The target is KhpA, an RNA-binding protein from the Terrabacteria group: MSSIAAESKSISGLLEYLIKSLVDDPESVTITEVERPDITVYEVRVAPGDLGRIIGKQGRVVNALRTVARAAARGERRVQVEVISDAS

The starting binder is a nanobody of 122 residues: QVQLQESGGGLVQPGGSLRLSCAASGFGSAYTINYWVRQAPGEGREWVSVINWRRGTTYYADSVKGRFTIARDNVKNTLYLLMDSLKSDDTAVYYCAAFVVRRGELSASVHWGQGTQVTVSS

Computed backbone of the complex, before any changes:
């Protein structure tokens, strides 16, 4: 396993732990890693009732999650955290 | 004001043990998740361990599982990292950190200590 792939799994696990600690329905939390040439995107899905808790007022909670993810990325790759709302 | 101060770093031989401490204050009633991160020379930061302040549940990176133990003393407001079976690869600056959530304000913040040096060398 390359050091980039190992780092990505570590970040995904940390985000999952943090997000499950923040929500009312931890069983609905999923983190999907999307690898691109110069950025890794961590796509976060939560129960609809938990969206406000994860985004926070003016994005303050999701921005704090982004800060944690970027600090963990060693600065060599860009990382992004996106909250996904699957409206149909 | 959230304040975090690490201590307990030093020079140890391979196979040795060390206990890091992190004095923590200023959280009030906020929901807090505490963690340790390390940064080796010339490398990025690596998550080591995390603990939920209220629930006591823990999580460890594979590189330290079975050798390191994270613990919390709620009376002293102190976070510990107990390190056993130390290897040269464990040489790093170790930071304690806090992810602080204020649910009534729908906000969060991340706080870091200044770090403590651990050197594993024969």
């Amino acid at each position: 396993m390359s050091s980039i792939a190992a780092e990505s799994k570590s970040i995904s696990g940390l985000l999952e732990y943090l997000i499950k600690s923040l929500v009312d329905d931890p069983e609905s939390v999923t983190i999907t890693e999307v690898e691109r040439p110069d950025i890794t995107v961590y796509e976060v899905r939560v129960a609809p009732g938990d969206l406000g808790r994860i985004i926070g007022k003016q994005g303050r909670v999701v921005n704090a999650l982004r800060t944690v993810a970027r600090a963990a990325a060693r600065g060599e790759r860009r990382v992004q955290v996106e909250v996904i709302s699957d409206a149909s | 004001q959230v304040q975090l101060q690490e201590s307990g770093g030093g020079l140890v031989q391979p196979g040795g043990s060390l206990r890091l401490s992190c004095a923590a204050s200023g959280f009030g009633s906020a929901y807090t998740i505490n963690y340790w991160v390390r940064q080796a020379p010339g490398e990025g930061r690596e998550w080591v361990s995390v603990i939920n302040w209220r629930r006591g549940t823990t999580y460890y990176a594979d590189s330290v599982k079975g050798r390191f133990t994270i613990a919390r003393d709620n009376v002293k407001n102190t976070l510990y990292l107990l390190m056993d079976s130390l290897k040269s690869d464990d040489t790093a600056v170790y930071y304690c950190a806090a992810f602080v959530v204020r649910r009534g304000e729908l906000s969060a913040s991340v706080h870091w200590g200044q770090g403590t040096q651990v050197t594993v060398s024969s």

The site is mostly helical. On the target, L14, Y17, L18 and L22 join V61, A64, L65, V68 and A71 in a largely hydrophobic surface, accompanied by the basic residues R53, K57, R60 and R74.

We number each chain sequentially, without an antibody scheme, and compare each design with the parent sequence, the best so far. All the structures and binding effects here are computed, and none is measured.

## Design 1: Y31L and F99L

We begin with Y31L in CDR1 and F99L in CDR3, a pair predicted to be beneficial. Where Y31 only grazes the target's S21, leucine rests against its L22. Position 99 gives up contact: phenylalanine packs against target L18, L22, A64, L65 and V68, a patch that leucine hardly reaches. The binder's R103 also settles against target R53. The new packing may outweigh the loss, but we cannot credit either replacement alone. Both carry forward.

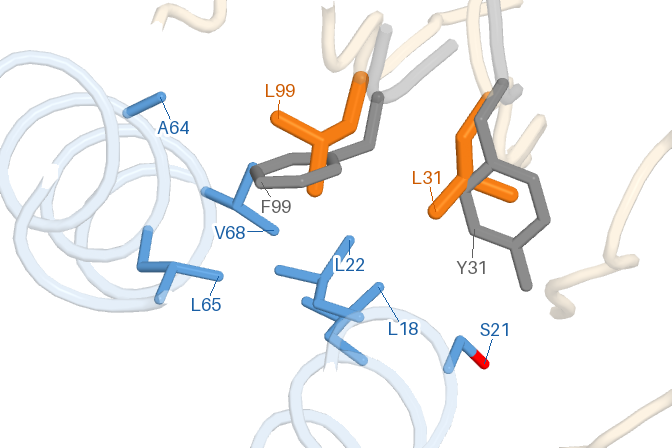
F99L and Y31L, with old side chains in gray, new ones in orange, and target L18, S21, L22, A64, L65 and V68 in blue. These views use one predicted model apiece and draw its polar contacts as dashes; only those that persist from model to model count as bonds in the text.

## Design 2: L106Y, A108Y and V110Y

Three CDR3 replacements, L106Y, A108Y and V110Y, are predicted to be strongly deleterious. In the parent sequence, L106 lies against target G56 and K57, A108 against V61, and V110 against A64, T67 and V68. The variant cannot be placed reliably, perhaps because this close-fitting stretch has no room for three rings.

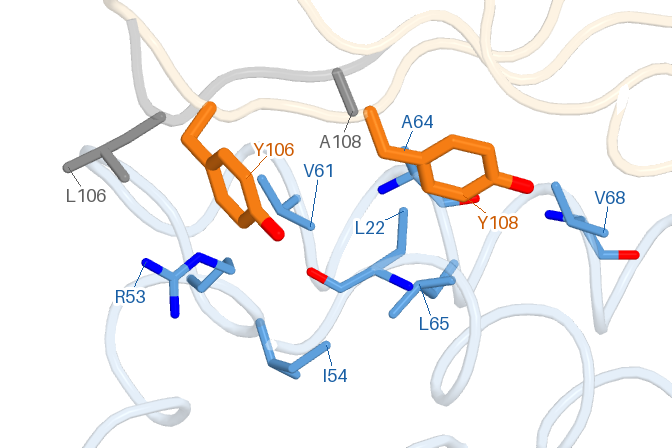
L106Y and A108Y laid onto the parent's pose, near target R53, I54, V61 and A64.

## Design 3: G104R

G104R, also in CDR3, is predicted to be beneficial and joins the parent sequence. Neither glycine nor arginine touches the target consistently, so the contacts do not explain the gain.

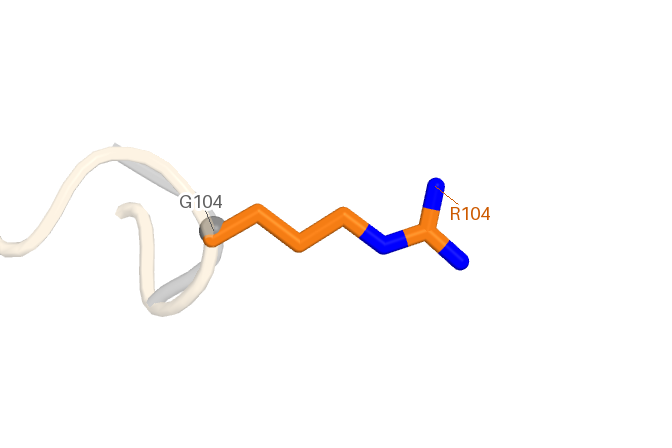
G104R, with no target residue near enough to draw.

## Design 4: Y35S

For Y35S in CDR1, the predicted effect is deleterious. Tyrosine leans on the target's V68, and serine is presumably too short to do so. The framework contacts shift too: the binder's R45 and W47 gain contacts around target A71, while its G44 and E46 let go of target R74 and W47 loses a hydrogen bond to target S10. We keep tyrosine.

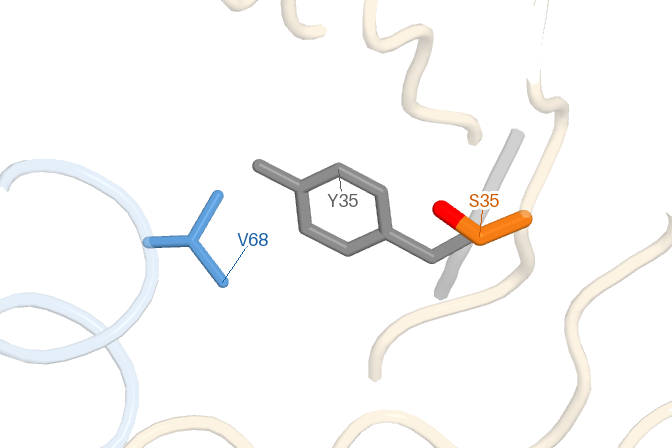
Y35S beside target V68.

## Design 5: T57R, L106I and V110K

Combining T57R in CDR2 with L106I and V110K is predicted to be highly deleterious, and no dependable pose emerges. The parent's T57 hydrogen-bonds to target Y17, and its L106 pairs backbone to backbone with target K57. Lysine at 110 would bring a charge against the target's nonpolar A64 and V68, a plausible cost, though any of the three could contribute.

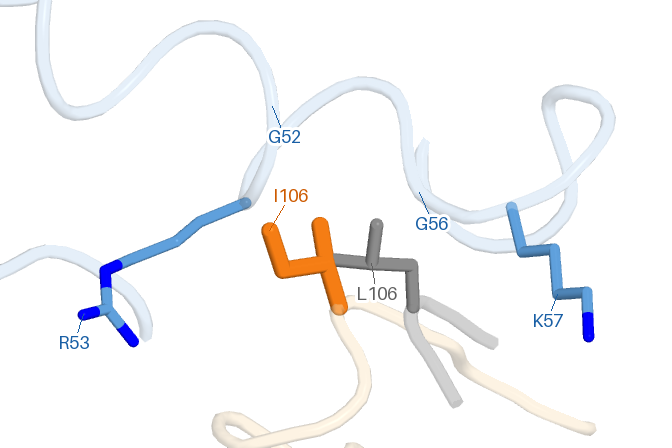
L106I with target G52, R53, G56 and K57.

## Design 6: S29N, R103P and S107D

Together, S29N, R103P and S107D are predicted to be deleterious. Position 29 has no lasting target contact either way, and D107 turns packing against target R60 into a salt bridge. Proline at 103, however, loses both the salt bridge to target D24 and the packing against R53. It also restricts the backbone, so it is a reasonable suspect.

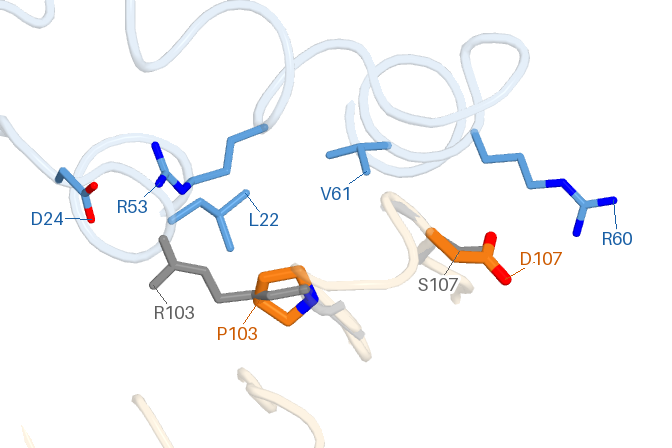
R103P and S107D near target D24, R53 and R60.

## Design 7: N34F, R55T and R103L

Next come N34F, R55T and R103L, which are predicted to be beneficial. Leucine at 103 gives up the salt bridge to target D24 but still lies against R53, now without holding two positive charges together. Positions 34 and 55 make no stable target contact before or after. Elsewhere, the binder's I33 gains target Y17, its G44 loses a backbone bond to R74, and its S107 eases off R60. Relief of repulsion may help, but this design does not isolate it. All three enter the parent sequence.

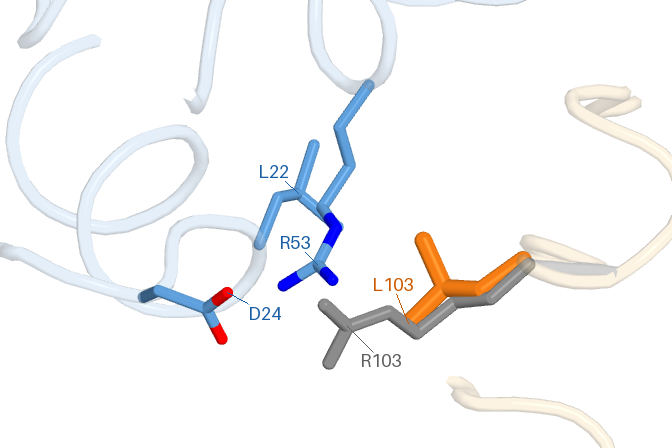
R103L with target L22, D24 and R53.

## Design 8: N52E

On its own, N52E in CDR2 is predicted to be strongly deleterious. Asparagine shares a backbone hydrogen bond with target Y17, and with glutamate the complex has no convincing arrangement. The longer, charged side chain probably fits poorly here.

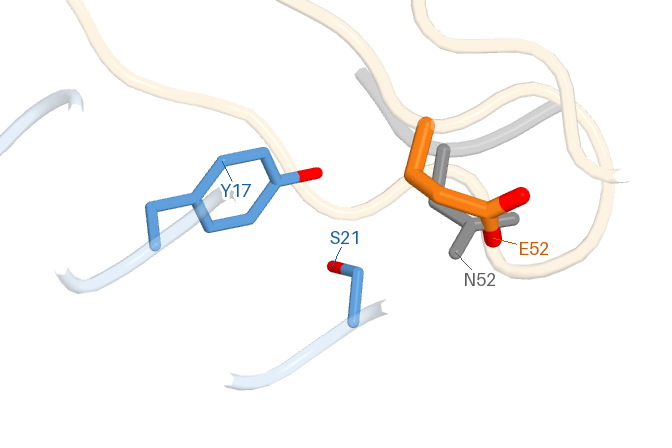
N52E beside target Y17 and S21.

## Design 9: T58V

The prediction for T58V is neutral. These similarly shaped residues both just brush target Y17, suggesting that the hydroxyl contributes little. Threonine stays.

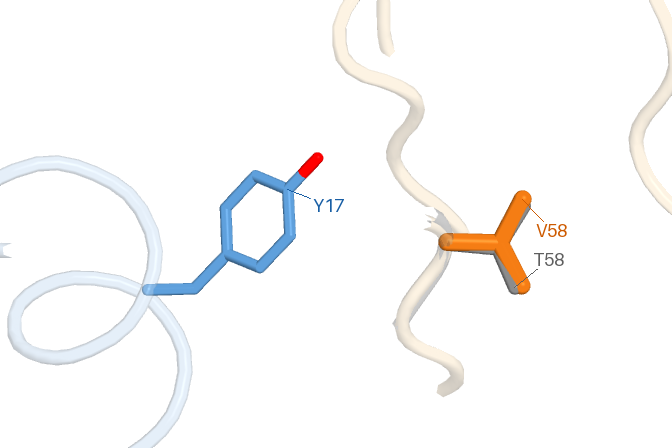
T58V next to target Y17.

## Design 10: L99F and V110G

Pairing L99F with V110G is predicted to be severely deleterious, and leaves the pose uncertain. Glycine removes the side chain that covers target A64 and T67 and makes the backbone more flexible. Since the starting binder accommodates F99, we can infer that V110G is the likelier cause.

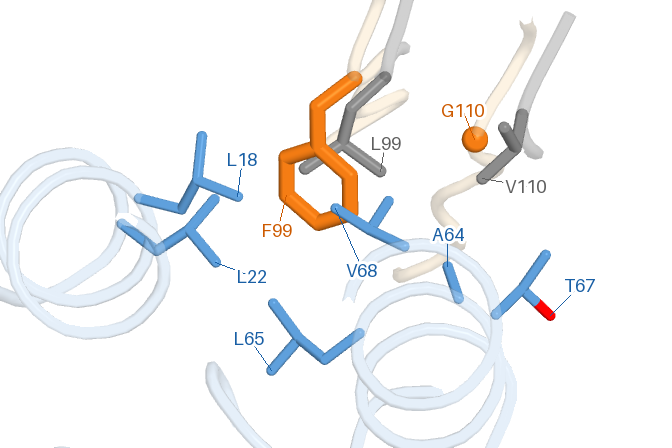
L99F and V110G near target L18, L22, A64, T67 and V68.

## Design 11: T57S and L103R

T57S with L103R is predicted to be neutral, so the parent sequence stands. Serine preserves the backbone hydrogen bond with target Y17. Arginine recovers the salt bridge to target D24 along with the like-charge approach to R53, and these may offset each other. That cautions us against crediting leucine alone for design 7.

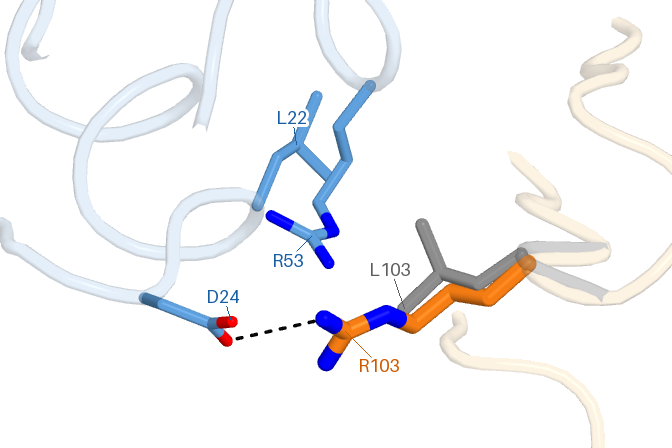
L103R with target L22, D24 and R53.

## Design 12: N52F, T57V and L99W

With N52F, T57V and L99W, the predicted effect is strongly deleterious. The binder adopts a different pose. W99 packs against target L18, L22, A64 and L65 and hydrogen-bonds to S21, but F52 moves over to target A64 and T67, and V57 comes away. Both backbone bonds with target Y17 are gone, and the new packing apparently cannot make up for the disruption.

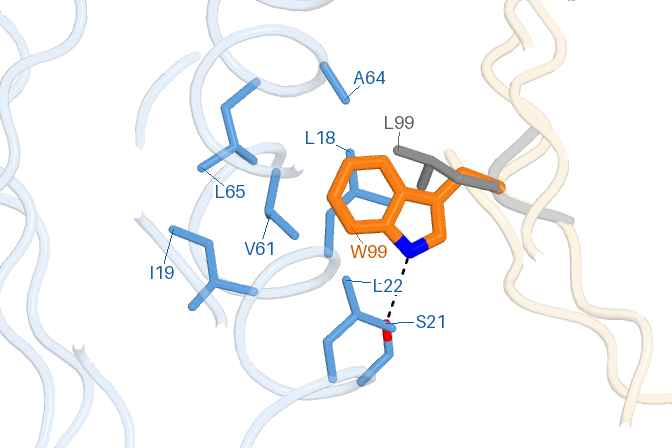
L99W, with the old binder laid onto the new pose, among target L18, S21, L22, A64 and L65.

## Design 13: S29G, T57S and L99F

S29G, T57S and L99F are together predicted to be neutral, and are not kept. Position 29 remains out of steady contact, and S57 retains the bond with target Y17. Phenylalanine again covers target L18, L22, A64, L65 and V68. Notice that more contact need not mean better predicted binding.

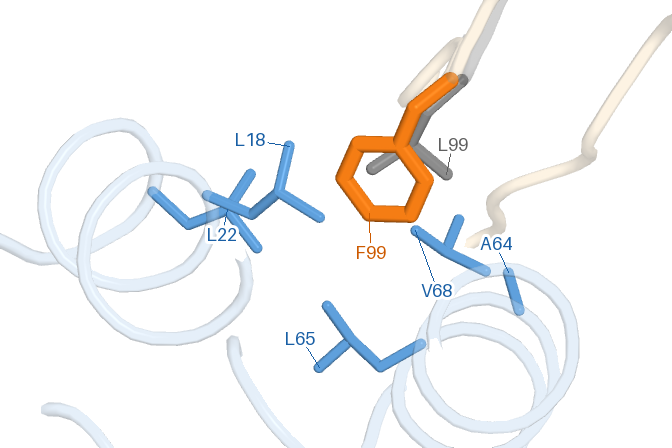
L99F among target L18, L22, A64, L65 and V68.

## Design 14: N52W

The single replacement N52W is predicted to be highly deleterious. In place of asparagine's backbone bond with target Y17, we have no trustworthy pose. Glutamate and tryptophan differ chemically but are both larger than asparagine, which suggests a need for its size or hydrogen-bonding geometry.

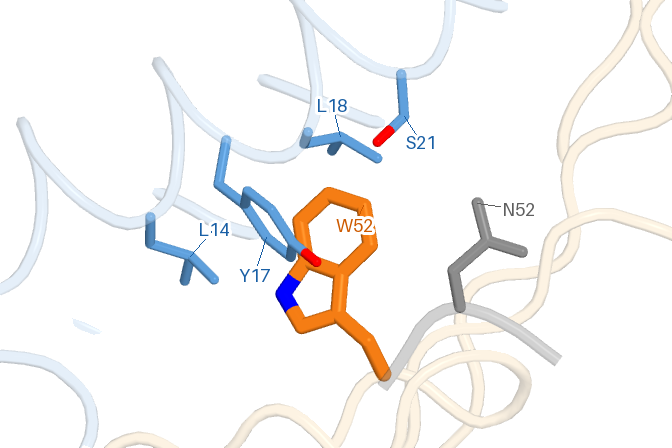
N52W near target L14, Y17, L18 and S21.

## Design 15: L31W, T57F and T58M

Introducing L31W, T57F and T58M is predicted to be deleterious. W31 keeps target L22 and adds packing and a hydrogen bond at S21. F57 keeps its backbone bond with target Y17 and also packs against it, while M58 only skims it. The binder's L99 even gains packing on target L18. These contacts do not explain the setback, although the added bulk may cause strain.

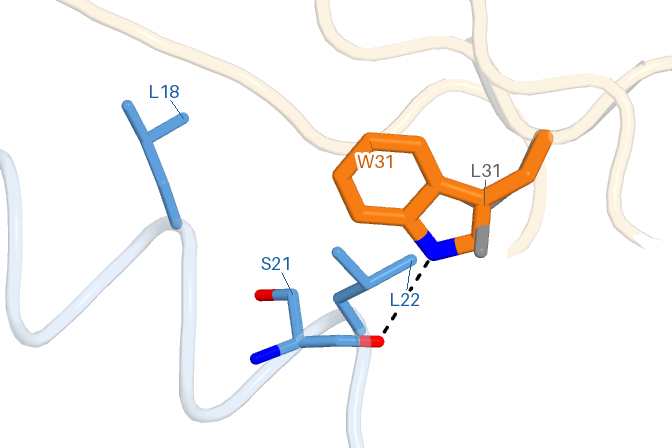
L31W beside target L18, S21 and L22.

## Design 16: T57S and S107D

For T57S plus S107D, the prediction is neutral, and neither is retained. S57 again holds the bond with target Y17. D107 replaces faint contact with target R60 and V61 by a salt bridge to R60, perhaps gaining little because water competes for both charges. Its tolerance here adds to the suspicion of proline in design 6.

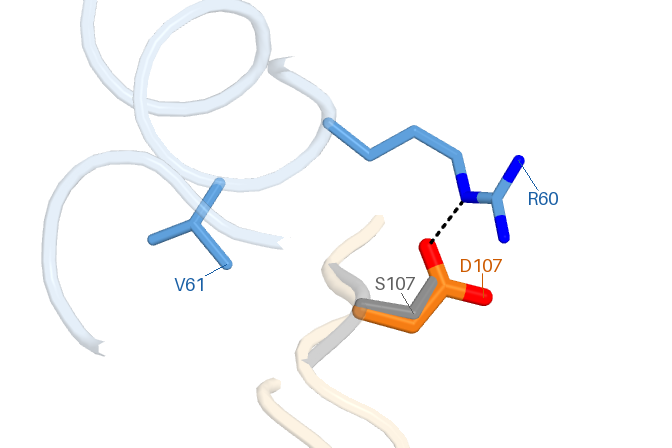
S107D with target R60 and V61.

## What the target wants

The best sequence overall is that of design 7: QVQLQESGGGLVQPGGSLRLSCAASGFGSALTIFYWVRQAPGEGREWVSVINWRTGTTYYADSVKGRFTIARDNVKNTLYLLMDSLKSDDTAVYYCAALVVRLRELSASVHWGQGTQVTVSS

It carries Y31L, N34F, R55T, F99L, R103L and G104R, has a confidently modelled interface, and is predicted to be far better than the start.

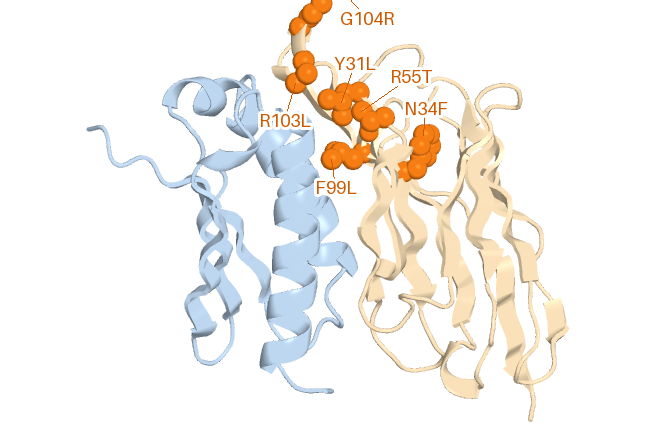
The whole final complex, with the target pale blue, the binder pale orange and side chains that differ from the start as orange spheres.

The predictions favor hydrophobic cover for the target's helices. The binder's L31 and V101 meet target L22, its I33, V50 and Y59 gather around Y17, and its Y35 reaches V68. From the framework, W47 and W112 cover target L14, A71 and A72, while acidic E43 and E46 pair with R74.

In CDR2, they favor asparagine at 52 and a small threonine or serine at 57, both bonded to target Y17. In CDR3, they favor keeping aliphatic L106, A108 and V110, though that evidence comes from combined replacements. Position 99 accepts leucine or phenylalanine, 103 accepts leucine or arginine, and 104 prefers arginine to glycine.

They argue against enlarging 52 or shrinking 35 to serine and, less directly, against proline at 103, several added rings along the interface, and charge or glycine at 110. Preserving the close fit appears to matter more here than adding contacts.